The target was a pentatricopeptide repeat-containing protein from flowering plants (Mesangiospermae), or possibly one domain of it. The binder was an antibody Fv, whose heavy chain (HC) and light chain (LC) are each numbered sequentially here.

Target sequence: MEMKGLLPSIVTYNSLLRKLCEAGQMKDANNLLNEMSDKKIEPDNVTCNTLINAYCKIGDMESAWKFRNKMLEGGLVQDQFTYKALIHGFCKTREMDKAKELLFETIS

Starting Fv: VH: DVQLQESGPSLVKPSQTLSLTCSVTGDSLNFVAWSWIRKFPGNRLEYMGFVNYDGNTIYNPSLKSRISITRDTSKNQYYLDLNSVTTEDTATYYCANGFLSYWGQGTLVTVSA VL: DIVLTQSPATLSVTPGNSVSLSCRASQSFPETFHWYQQKSHESPRLLIKYVDERASGIPSRFSGSGSGTDFTLSINSVETEDFGMYFCQQLYLNLRTFGGGTKLEIK

Predicted starting complex, target first:
């Protein structure tokens, strides 16, 4: 898929982002996201959930929430993977009021 | 690059449905959502709503189910239908991406008897 | 209600001088907050995204700041091409709203 002169796809970017996030390479993941933006490829649910989950795992809930807001700004809707990652992250950082609010949204 | 262009009638009678088309050229797969915005006389902007690539919609509650935004992926077009218009719906109508970073040039629609 | 209040409604300035435009949210900190510019006979243009990030191609004389409910767009050394309308925009609880606008005009 990735050859000189070929345009990378959202699927390719999402695969690379997942690998970088699994390796904890968040600076490289953000550089790749900037490359997506430069190529005018908008993030989709997989893009946003990958980054949200990665930030939640390292306890950076501020960055996770920023990407959640970017997801909504782009016209995407939160899905079960979004809620699961955020709820776990808020529980892990002991922000239980926020975790309870999100859990209530999934039940409603 | 990406271009958005609104098209449709410039004059609509009260009680009719206002129907507009947005055509997207240059890059058919790069956006994940498509929005409609309008600017009233007196320069007030109102966000109307979007449709996204999964077919989900979110509409401004002020439009009270009068609004429908739909998409034809085979034509790379998306549509605004606004039912039961009044003279207060006279505005310049814009289409845009979900991030509101790419806008069409706008089309003035006058609602008048 | 979820509103953005912009002030002043009109701001007259001599080119070369600096100005600040105000936008106040009626509620707690918005989920996202942006500034748009609209010149005569043009479509709105994204100017500042996420409070303080210049959009691509926006000159450095434009800057944004703010927190809580109060947000400011600053233009250092206004140039003649800067005259026009300026709108703030927020996302809050899945509702996108624009401020009423500030008209920047030549003094």
């Amino acid at each position: 898929m990735e050859m000189k002169g070929l345009l990378p796809s959202i699927v390719t970017y999402n695969s690379l982002l997942r690998k970088l996030c699994e390796a904890g390479q968040m600076k490289d993941a953000n550089n790749l996201l900037n490359e997506m933006s430069d190529k005018k490829i908008e993030p989709d649910n997989v893009t946003c959930n990958t980054l949200i989950n990665a930030y939640c795992k390292i306890g950076d809930m501020e960055s996770a929430w920023k990407f959640r807001n970017k997801m909504l700004e782009g016209g995407l809707v939160q899905d079960q993977f979004t809620y699961k990652a955020l709820i776990h992250g808020f529980c892990k950082t002991r922000e239980m009021d926020k975790a309870k609010e999100l859990l209530f949204e999934t039940i409603s | 690059d990406v271009q958005l262009q609104e098209s449709g009638p410039s004059l609509v009678k009260p009680s009719q449905t206002l129907s507009l088309t947005c055509s997207v050229t240059g890059d058919s797969l790069n956006f994940v959502a498509w929005s409609w915005i309008r600017k009233f006389p007196g320069n007030r902007l109102e966000y109307m709503g979007f449709v996204n690539y999964d077919g989900n919609t979110i509409y401004n509650p002020s439009l009270k189910s009068r609004i429908s935004i739909t998409r034809d992926t085979s034509k790379n077009q998306y549509y605004l239908d606004l039912n039961s218009v009044t003279t207060e719906d006279t505005a310049t109508y814009y289409c845009a991406n979900g991030f509101l970073s790419y806008w069409g040039q706008g089309t003035l629609v006058t609602v008048s008897a | 209600d979820i509103v953005l209040t912009q002030s002043p409604a009109t701001l007259s300035v001599t080119p070369g001088n600096s100005v600040s435009l105000s936008c106040r949210a009626s509620q707690s900190f918005p989920e996202t907050f942006h500034w748009y510019q609209q010149k005569s006979h043009e479509s709105p243009r994204l100017l500042i995204k996420y409070v303080d990030e210049r959009a691509s191609g926006i000159p450095s004389r434009f800057s944004g700041s703010g927190s809580g409910t109060d947000f400011t767009l600053s233009i250092n050394s206004v140039e003649t091409e800067d005259f026009g309308m300026y709108f703030c925009q927020q996302l809050y609880l899945n509702l996108r709203t624009f401020g009423g606008g500030t008209k920047l005009e030549i003094k």

The site comprised a target loop from Lys40 to Asp44, the end of a helix from Arg68 to Gly74, and the following loop from Gly75 to Val77. In the starting design, the HC lay mainly against the loops and the LC against the helix. All structures and changes in binding were computed, reflecting how favorably each variant's interface was predicted, and none was measured. Each trial was built on, and compared with, the best design so far, called the incumbent.

## Trial 1: HC positions 30 and 53

HC N30V+Y53F underperformed the starting design in silico. In CDR-H1, HC Asn30 had lain against target Lys40 and Ile41 and hydrogen-bonded to the Lys40 backbone. Valine kept the Ile41 contact and a backbone-to-backbone bond with target Glu42, but lost Lys40.

In CDR-H2, HC Tyr53 had touched target Asp44 and Leu76 and bonded to the Asn45 backbone, whereas phenylalanine reached only Leu76. LC Glu31 also lost its backbone bond to target Asn69. Both mutations removed polar groups, which plausibly explained the decline, although their shares could not be separated.

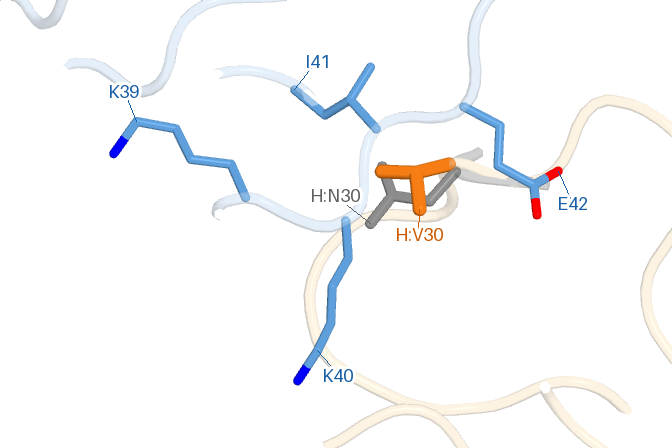
HC N30V is shown beside target Lys39 to Glu42, with the old side chain in gray, the new one in orange and target residues in blue. Here and below, any dashes link polar atoms that lie close in one sampled model; the text goes by what most predictions agree on, which may be fewer bonds.

## Trial 2: HC position 99 and LC position 50

With HC F99Y+LC Y50V, the design underperformed by a wide margin in silico, and no reliable complex was predicted. HC Phe99, in CDR-H3, had bridged the site by contacting target Glu42, Pro43, Glu73 and Gly74. LC Tyr50, in CDR-L2, had rested on target Lys70. An added hydroxyl may have fitted poorly in the enclosed position of Phe99, or valine may have been too short to stand in for Tyr50.

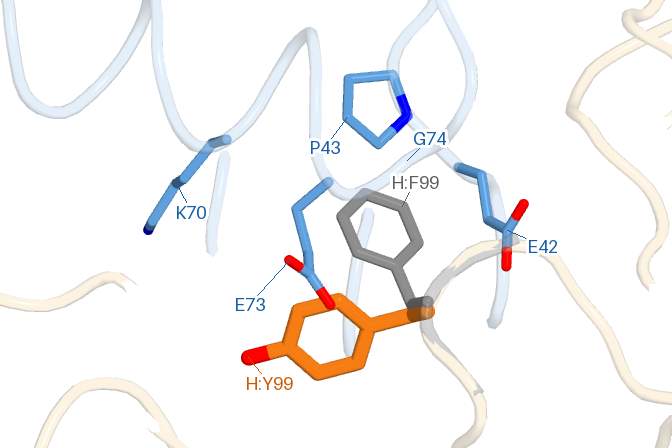
HC F99Y, overlaid on the earlier design's pose, is shown with target Glu42, Pro43, Lys70, Glu73 and Gly74.

## Trial 3: LC position 96

LC R96K outperformed the incumbent in silico. The arginine, in CDR-L3, had hydrogen-bonded to the backbone of target Leu72. Lysine bonded instead to the backbone of Glu73 and also lay against that residue, while LC Glu31 gained contact with target Asn69.

The last turn of a helix exposes backbone carbonyls that suit a positively charged donor. Both side chains offered one, but the slimmer lysine apparently fitted better. This variant became the incumbent.

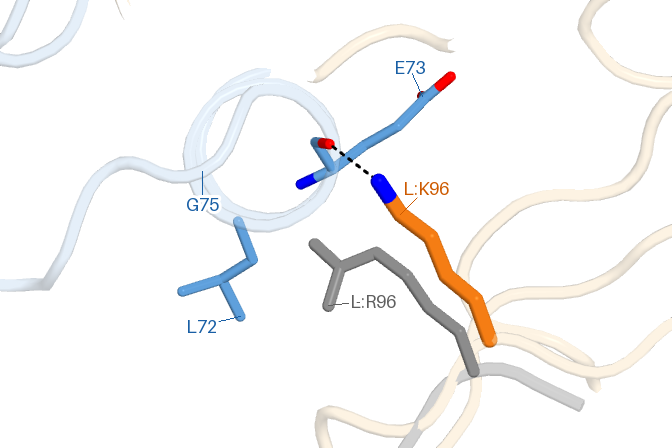
LC R96K is shown with target Leu72, Glu73 and Gly75.

## Trial 4: HC positions 31 and 53

The pair HC F31I+Y53K also outperformed the incumbent in silico. At HC position 31, isoleucine preserved the contact that phenylalanine had made with target Glu42. At HC position 53, lysine gave up the tyrosine's packing against target Asp44 and Leu76 and its hydrogen bonds to Asn45, and formed a salt bridge with Asp44.

A positive charge was a reasonable match for this acidic loop, but the gain could equally have come from the more compact hydrophobic residue at position 31. Both mutations were carried forward.

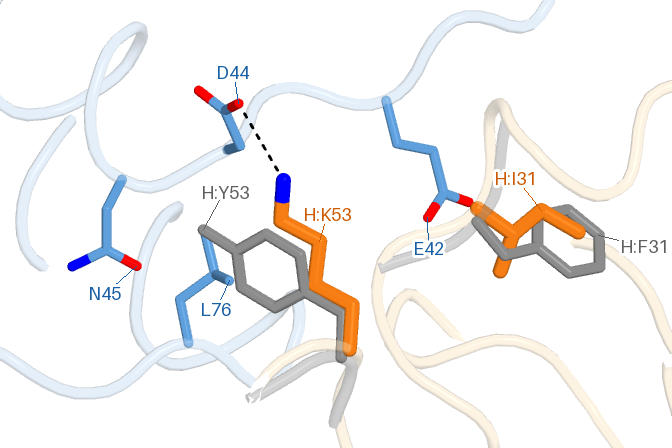
HC F31I+Y53K is shown with target Glu42, Asp44, Asn45 and Leu76.

## Trial 5: LC position 30

LC P30T performed about as well as the incumbent in silico. The proline, in CDR-L1, had made no lasting contact. Threonine touched target Trp65, and its backbone bonded to target Asn69. However, LC Glu31 lost its own backbone bond to Asn69, and LC Thr32 lost contact with that residue. The loop seemed merely to have redistributed its contacts, and proline was retained.

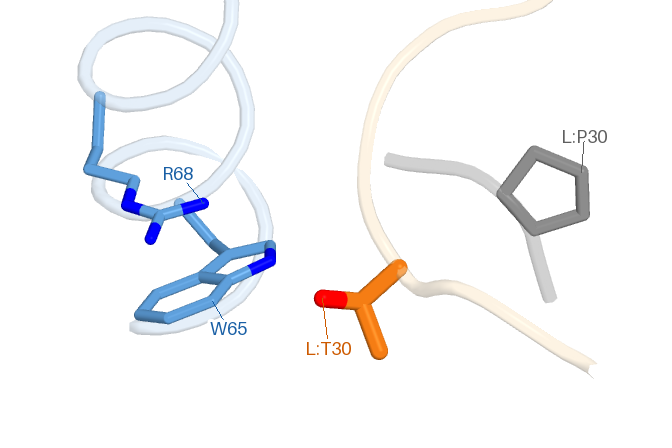
LC P30T is shown near target Trp65 and Arg68, with the earlier binder overlaid on the new pose.

## Trial 6: HC position 31

HC I31T underperformed severely in silico. Isoleucine had lain against target Glu42, but the threonine variant could not be placed on the target with confidence. Both residues are beta-branched, so the loss pointed to threonine's smaller size or its polarity. The contact with Glu42 alone hardly explained so large an effect, and a hydrophobic residue here may also have supported the shape of CDR-H1.

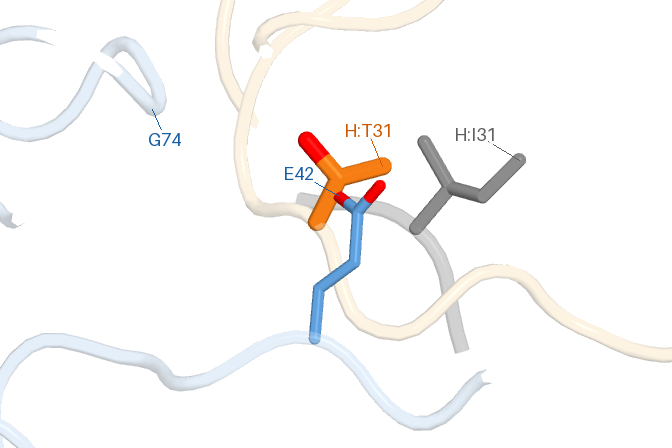
HC I31T, overlaid on the earlier design's pose, is shown with target Glu42 and Gly74.

## Trial 7: HC position 32

The mutation HC V32S greatly underperformed the incumbent in silico. Valine had sat between the two target loops, against Glu42, Asp44 and Leu76, with its backbone bonded to Glu42. Serine kept that bond and added one to the backbone of target Pro43, but lost the packing.

Elsewhere, HC Asn97 gained contact with Glu42, and LC Tyr50 replaced HC Phe99 against target Lys70. The new hydrogen bond was evidently a poor substitute for filling the space with a nonpolar side chain.

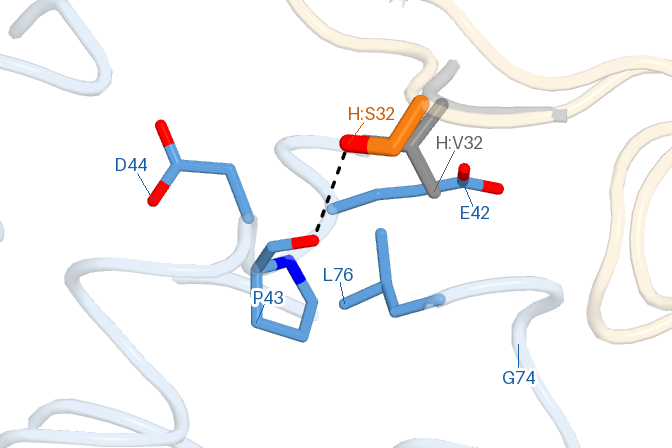
HC V32S is shown with target Glu42, Pro43, Asp44, Gly74 and Leu76.

## Trial 8: HC positions 31 and 32

HC I31S+V32G likewise underperformed heavily in silico, leaving no dependable model of the complex. The pair removed the hydrophobic side chains that had met target Glu42, Asp44 and Leu76, and glycine probably loosened the loop as well. Although neither mutation was isolated, the result agreed with trials 6 and 7.

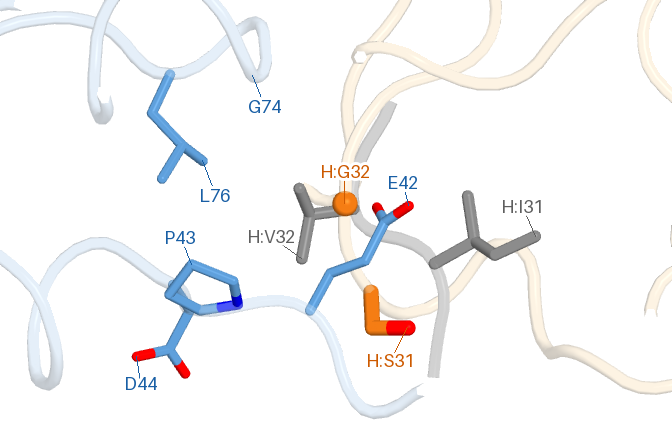
HC I31S+V32G, overlaid on the earlier design's pose, is shown with target Glu42, Pro43, Asp44, Gly74 and Leu76.

## Trial 9: HC position 52

Carrying HC N52T, the design underperformed sharply in silico. Asn52, in CDR-H2, had hydrogen-bonded to the backbone of target Gly75, whereas threonine only grazed that residue. LC Tyr50 gained contact with target Lys70, but HC Ile31 lost its contact with target Glu42, HC Val32 its backbone bond to Glu42, and HC Lys53 its salt bridge with Asp44.

Threonine can donate a hydrogen bond, but its reach is shorter than asparagine's. The scattered losses suggested that the bond to Gly75 helped to position the whole HC.

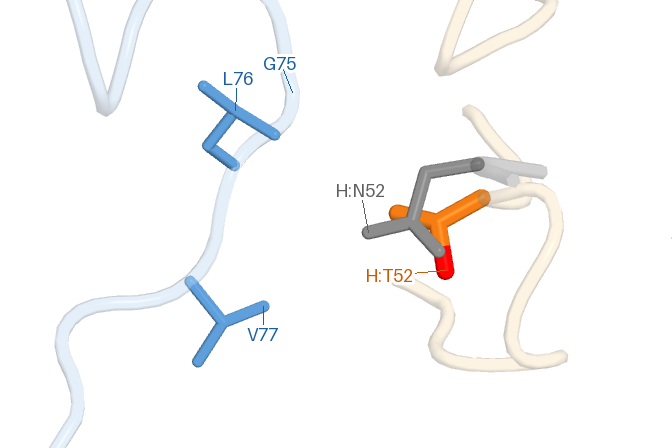
HC N52T is shown with target Gly75, Leu76 and Val77.

## Trial 10: LC positions 31 and 94

LC E31L+N94G underperformed in silico. LC Glu31 had formed a salt bridge with target Arg68, lain against Asn69 and bonded to it through the backbone. Leucine only brushed target Trp65 and Asn69. In CDR-L3, glycine gave up the faint contact of LC Asn94 with target Leu72.

LC Thr32 also came away from target Asn69 and Glu73, and HC Ile31 from Glu42. Loss of the charge pair was a plausible cause, though added flexibility from glycine could have contributed.

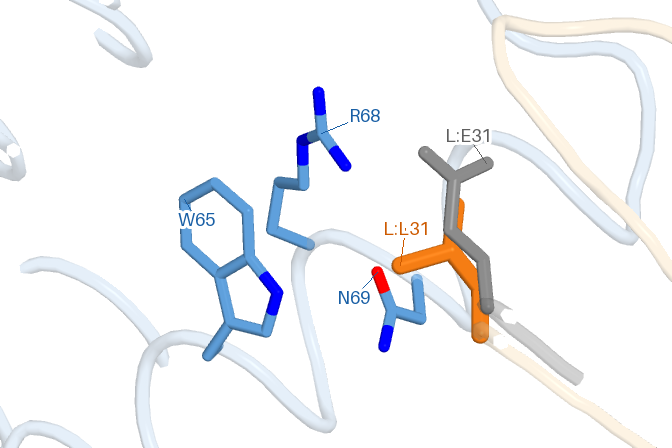
LC E31L is shown with target Trp65, Arg68 and Asn69.

## Trial 11: LC positions 31 and 94

For LC E31D+N94Y, performance in silico was essentially unchanged. Aspartate kept the negative charge but, being shorter, made no salt bridge with target Arg68 and only skimmed Lys66 and Asn69. Tyrosine, in contrast, reached target Leu72 and Val77 and hydrogen-bonded to the Gln78 backbone.

HC Tyr102 lost contact with target Lys40, and LC Thr32 with Glu73. Gains at position 94 may have offset the losses, but neither mutation was tested alone, and neither was kept.

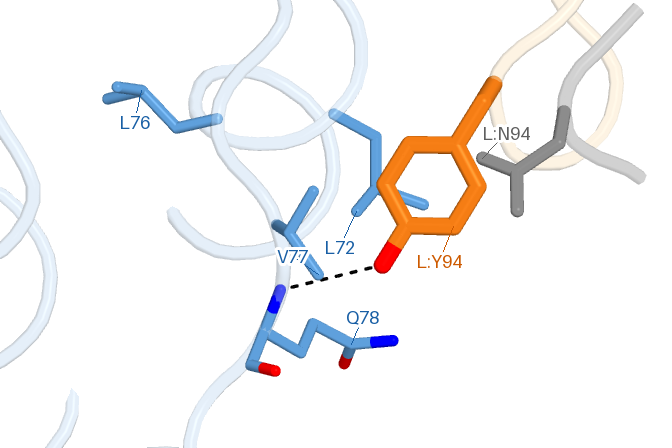
LC N94Y is shown with target Leu72, Leu76, Val77 and Gln78.

## Trial 12: LC position 50

LC Y50E neither outperformed nor underperformed the incumbent in silico. In the incumbent, LC Tyr50 lay against target Glu73 and hydrogen-bonded to it. Glutamate lost these interactions and placed a like charge near Glu73, so the contacts did not explain the neutral result. The position apparently tolerated change, and tyrosine stayed.

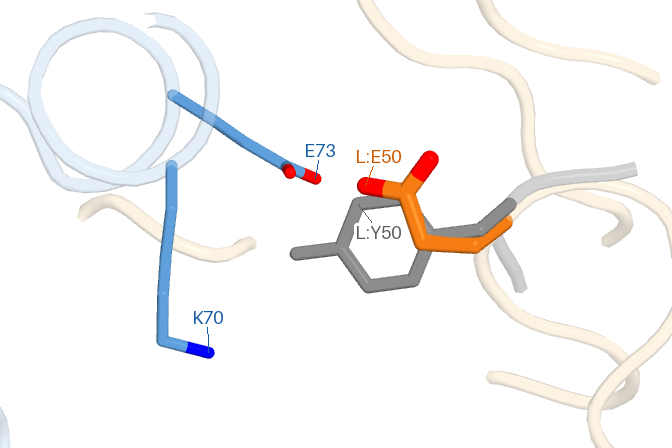
LC Y50E is shown with target Lys70 and Glu73.

## Trial 13: HC position 33

HC A33S matched the incumbent in silico, to a close approximation. Alanine and serine both rested against target Gly75. Because glycine has no side chain, a small residue can approach its backbone closely, and the added hydroxyl found no hydrogen-bonding partner on the target. Alanine was retained.

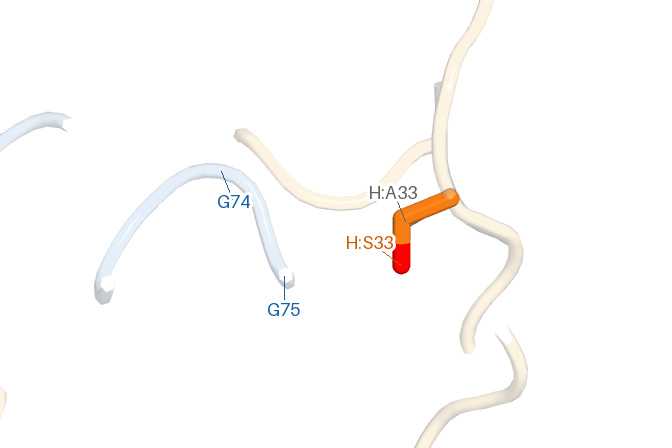
HC A33S is shown with target Gly74 and Gly75.

## Trial 14: HC position 52

HC N52I underperformed the incumbent by a large margin in silico. Isoleucine touched target Gly75 but could not reproduce the asparagine's hydrogen bond. LC Tyr50 again gained contact with target Lys70, while HC Asn30 lost contact with Ile41, and the backbone bonds from HC Asn30 and Val32 to target Glu42 disappeared. As in trial 9, a beta-branched replacement in CDR-H2 seemed to unseat CDR-H1.

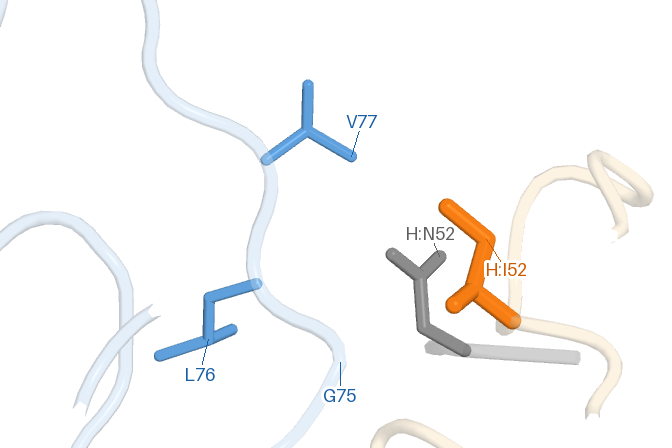
HC N52I is shown with target Gly75, Leu76 and Val77.

## Trial 15: HC position 31

The HC I31K variant underperformed drastically in silico, and its binding mode was uncertain. Lysine might have been expected to pair with target Glu42, against which isoleucine had lain. Yet phenylalanine and isoleucine were accepted here, while threonine and lysine were not. The position therefore appeared to need hydrophobic bulk more than a complementary charge.

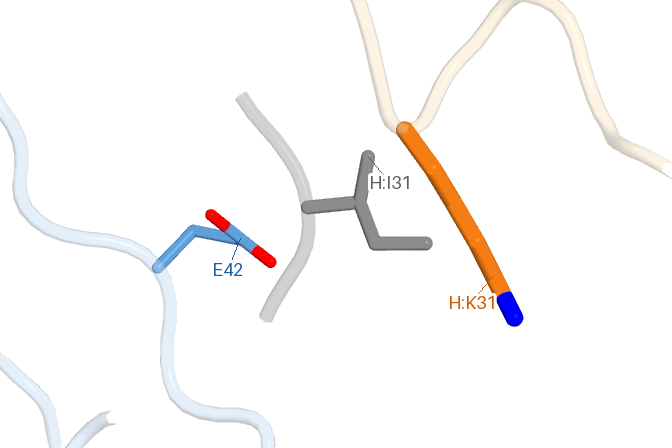
HC I31K, overlaid on the earlier design's pose, is shown with target Glu42.

## Trial 16: HC positions 52 and 102

Together, HC N52F+Y102L strongly underperformed in silico and gave no credible bound arrangement. Phenylalanine removed the donor that had bonded to target Gly75 and added considerable bulk. Leucine replaced the CDR-H3 tyrosine that had rested on target Lys40. The earlier results at position 52 made N52F the likelier cause, although Y102L could not be excluded.

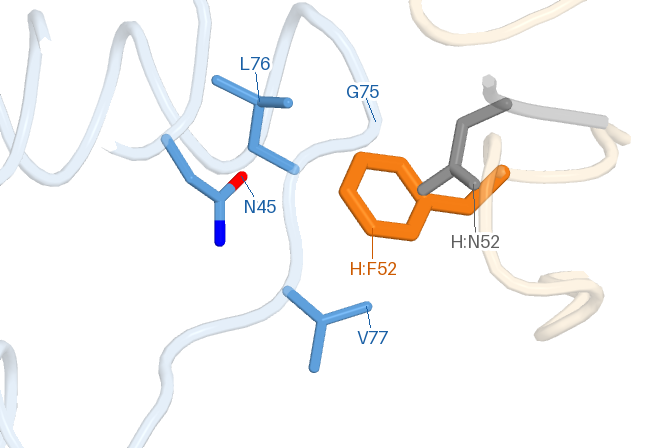
HC N52F is shown with target Asn45, Gly75, Leu76 and Val77.

## Trial 17: HC position 50 and LC position 32

HC F50G+LC T32V outperformed the incumbent in silico. HC Phe50 had touched target Gly75, and glycine made no lasting contact. LC Val32 lay against target Asn69 and Glu73, as the similarly shaped threonine had. LC Tyr50 gained a hydrogen bond to target Lys70, while HC Lys53 lost its salt bridge with Asp44 and LC His34 its packing against Glu73.

These contacts did not readily explain the gain. Removing the ring may have relieved crowding, or valine may have suited a partly buried position. Both mutations were kept.

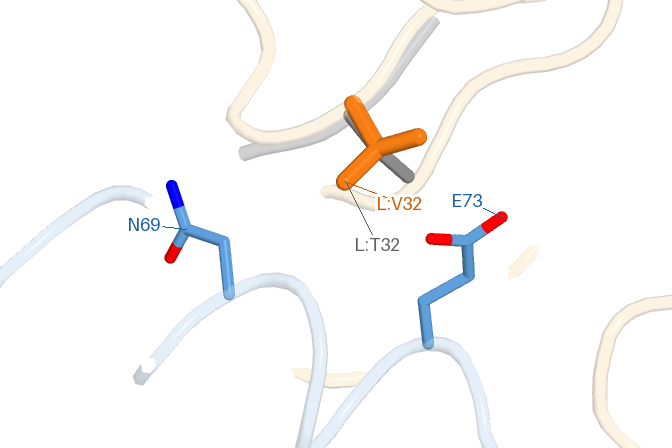
LC T32V is shown with target Asn69 and Glu73.

## The resulting design

The design from trial 17 was the best overall. It carried HC F31I+F50G+Y53K and LC T32V+R96K, far outperformed the starting Fv in silico, and had a confidently predicted interface.

Final Fv: VH: DVQLQESGPSLVKPSQTLSLTCSVTGDSLNIVAWSWIRKFPGNRLEYMGGVNKDGNTIYNPSLKSRISITRDTSKNQYYLDLNSVTTEDTATYYCANGFLSYWGQGTLVTVSA VL: DIVLTQSPATLSVTPGNSVSLSCRASQSFPEVFHWYQQKSHESPRLLIKYVDERASGIPSRFSGSGSGTDFTLSINSVETEDFGMYFCQQLYLNLKTFGGGTKLEIK

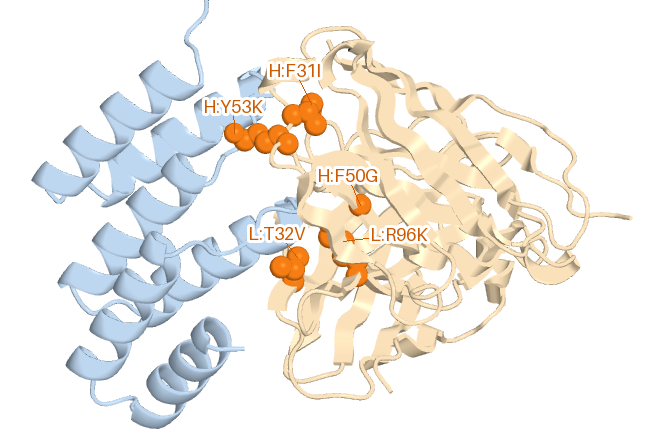
The final complex is shown with the target in pale blue, the binder in pale orange and the side chains that differ from the start as orange spheres.

## What the target wants from a binder

At the target loops, the predictions favored hydrophobic side chains at HC positions 31 and 32, with isoleucine against target Glu42 and valine between Glu42, Asp44 and Leu76. They also favored asparagine at HC position 52, bonded to the target Gly75 backbone, and accepted either alanine or serine at HC position 33. The best design retained HC Asn30 and Asn97, both bonded to Glu42, and HC Phe99 spanning loop and helix.

At the target helix, the predictions favored lysine over arginine at LC position 96, bonded to the Glu73 backbone. LC Glu31 paired with target Arg68, although a variant that lost this pair and gained LC Tyr94 did about as well. HC Gly50, HC Lys53 and LC Val32 entered only in paired mutations, so their individual value remained uncertain, and the Lys53 salt bridge did not persist.

The changes most clearly to avoid, by these predictions, were polar or charged residues at HC position 31, a smaller or polar residue at HC position 32, and replacement of HC Asn52.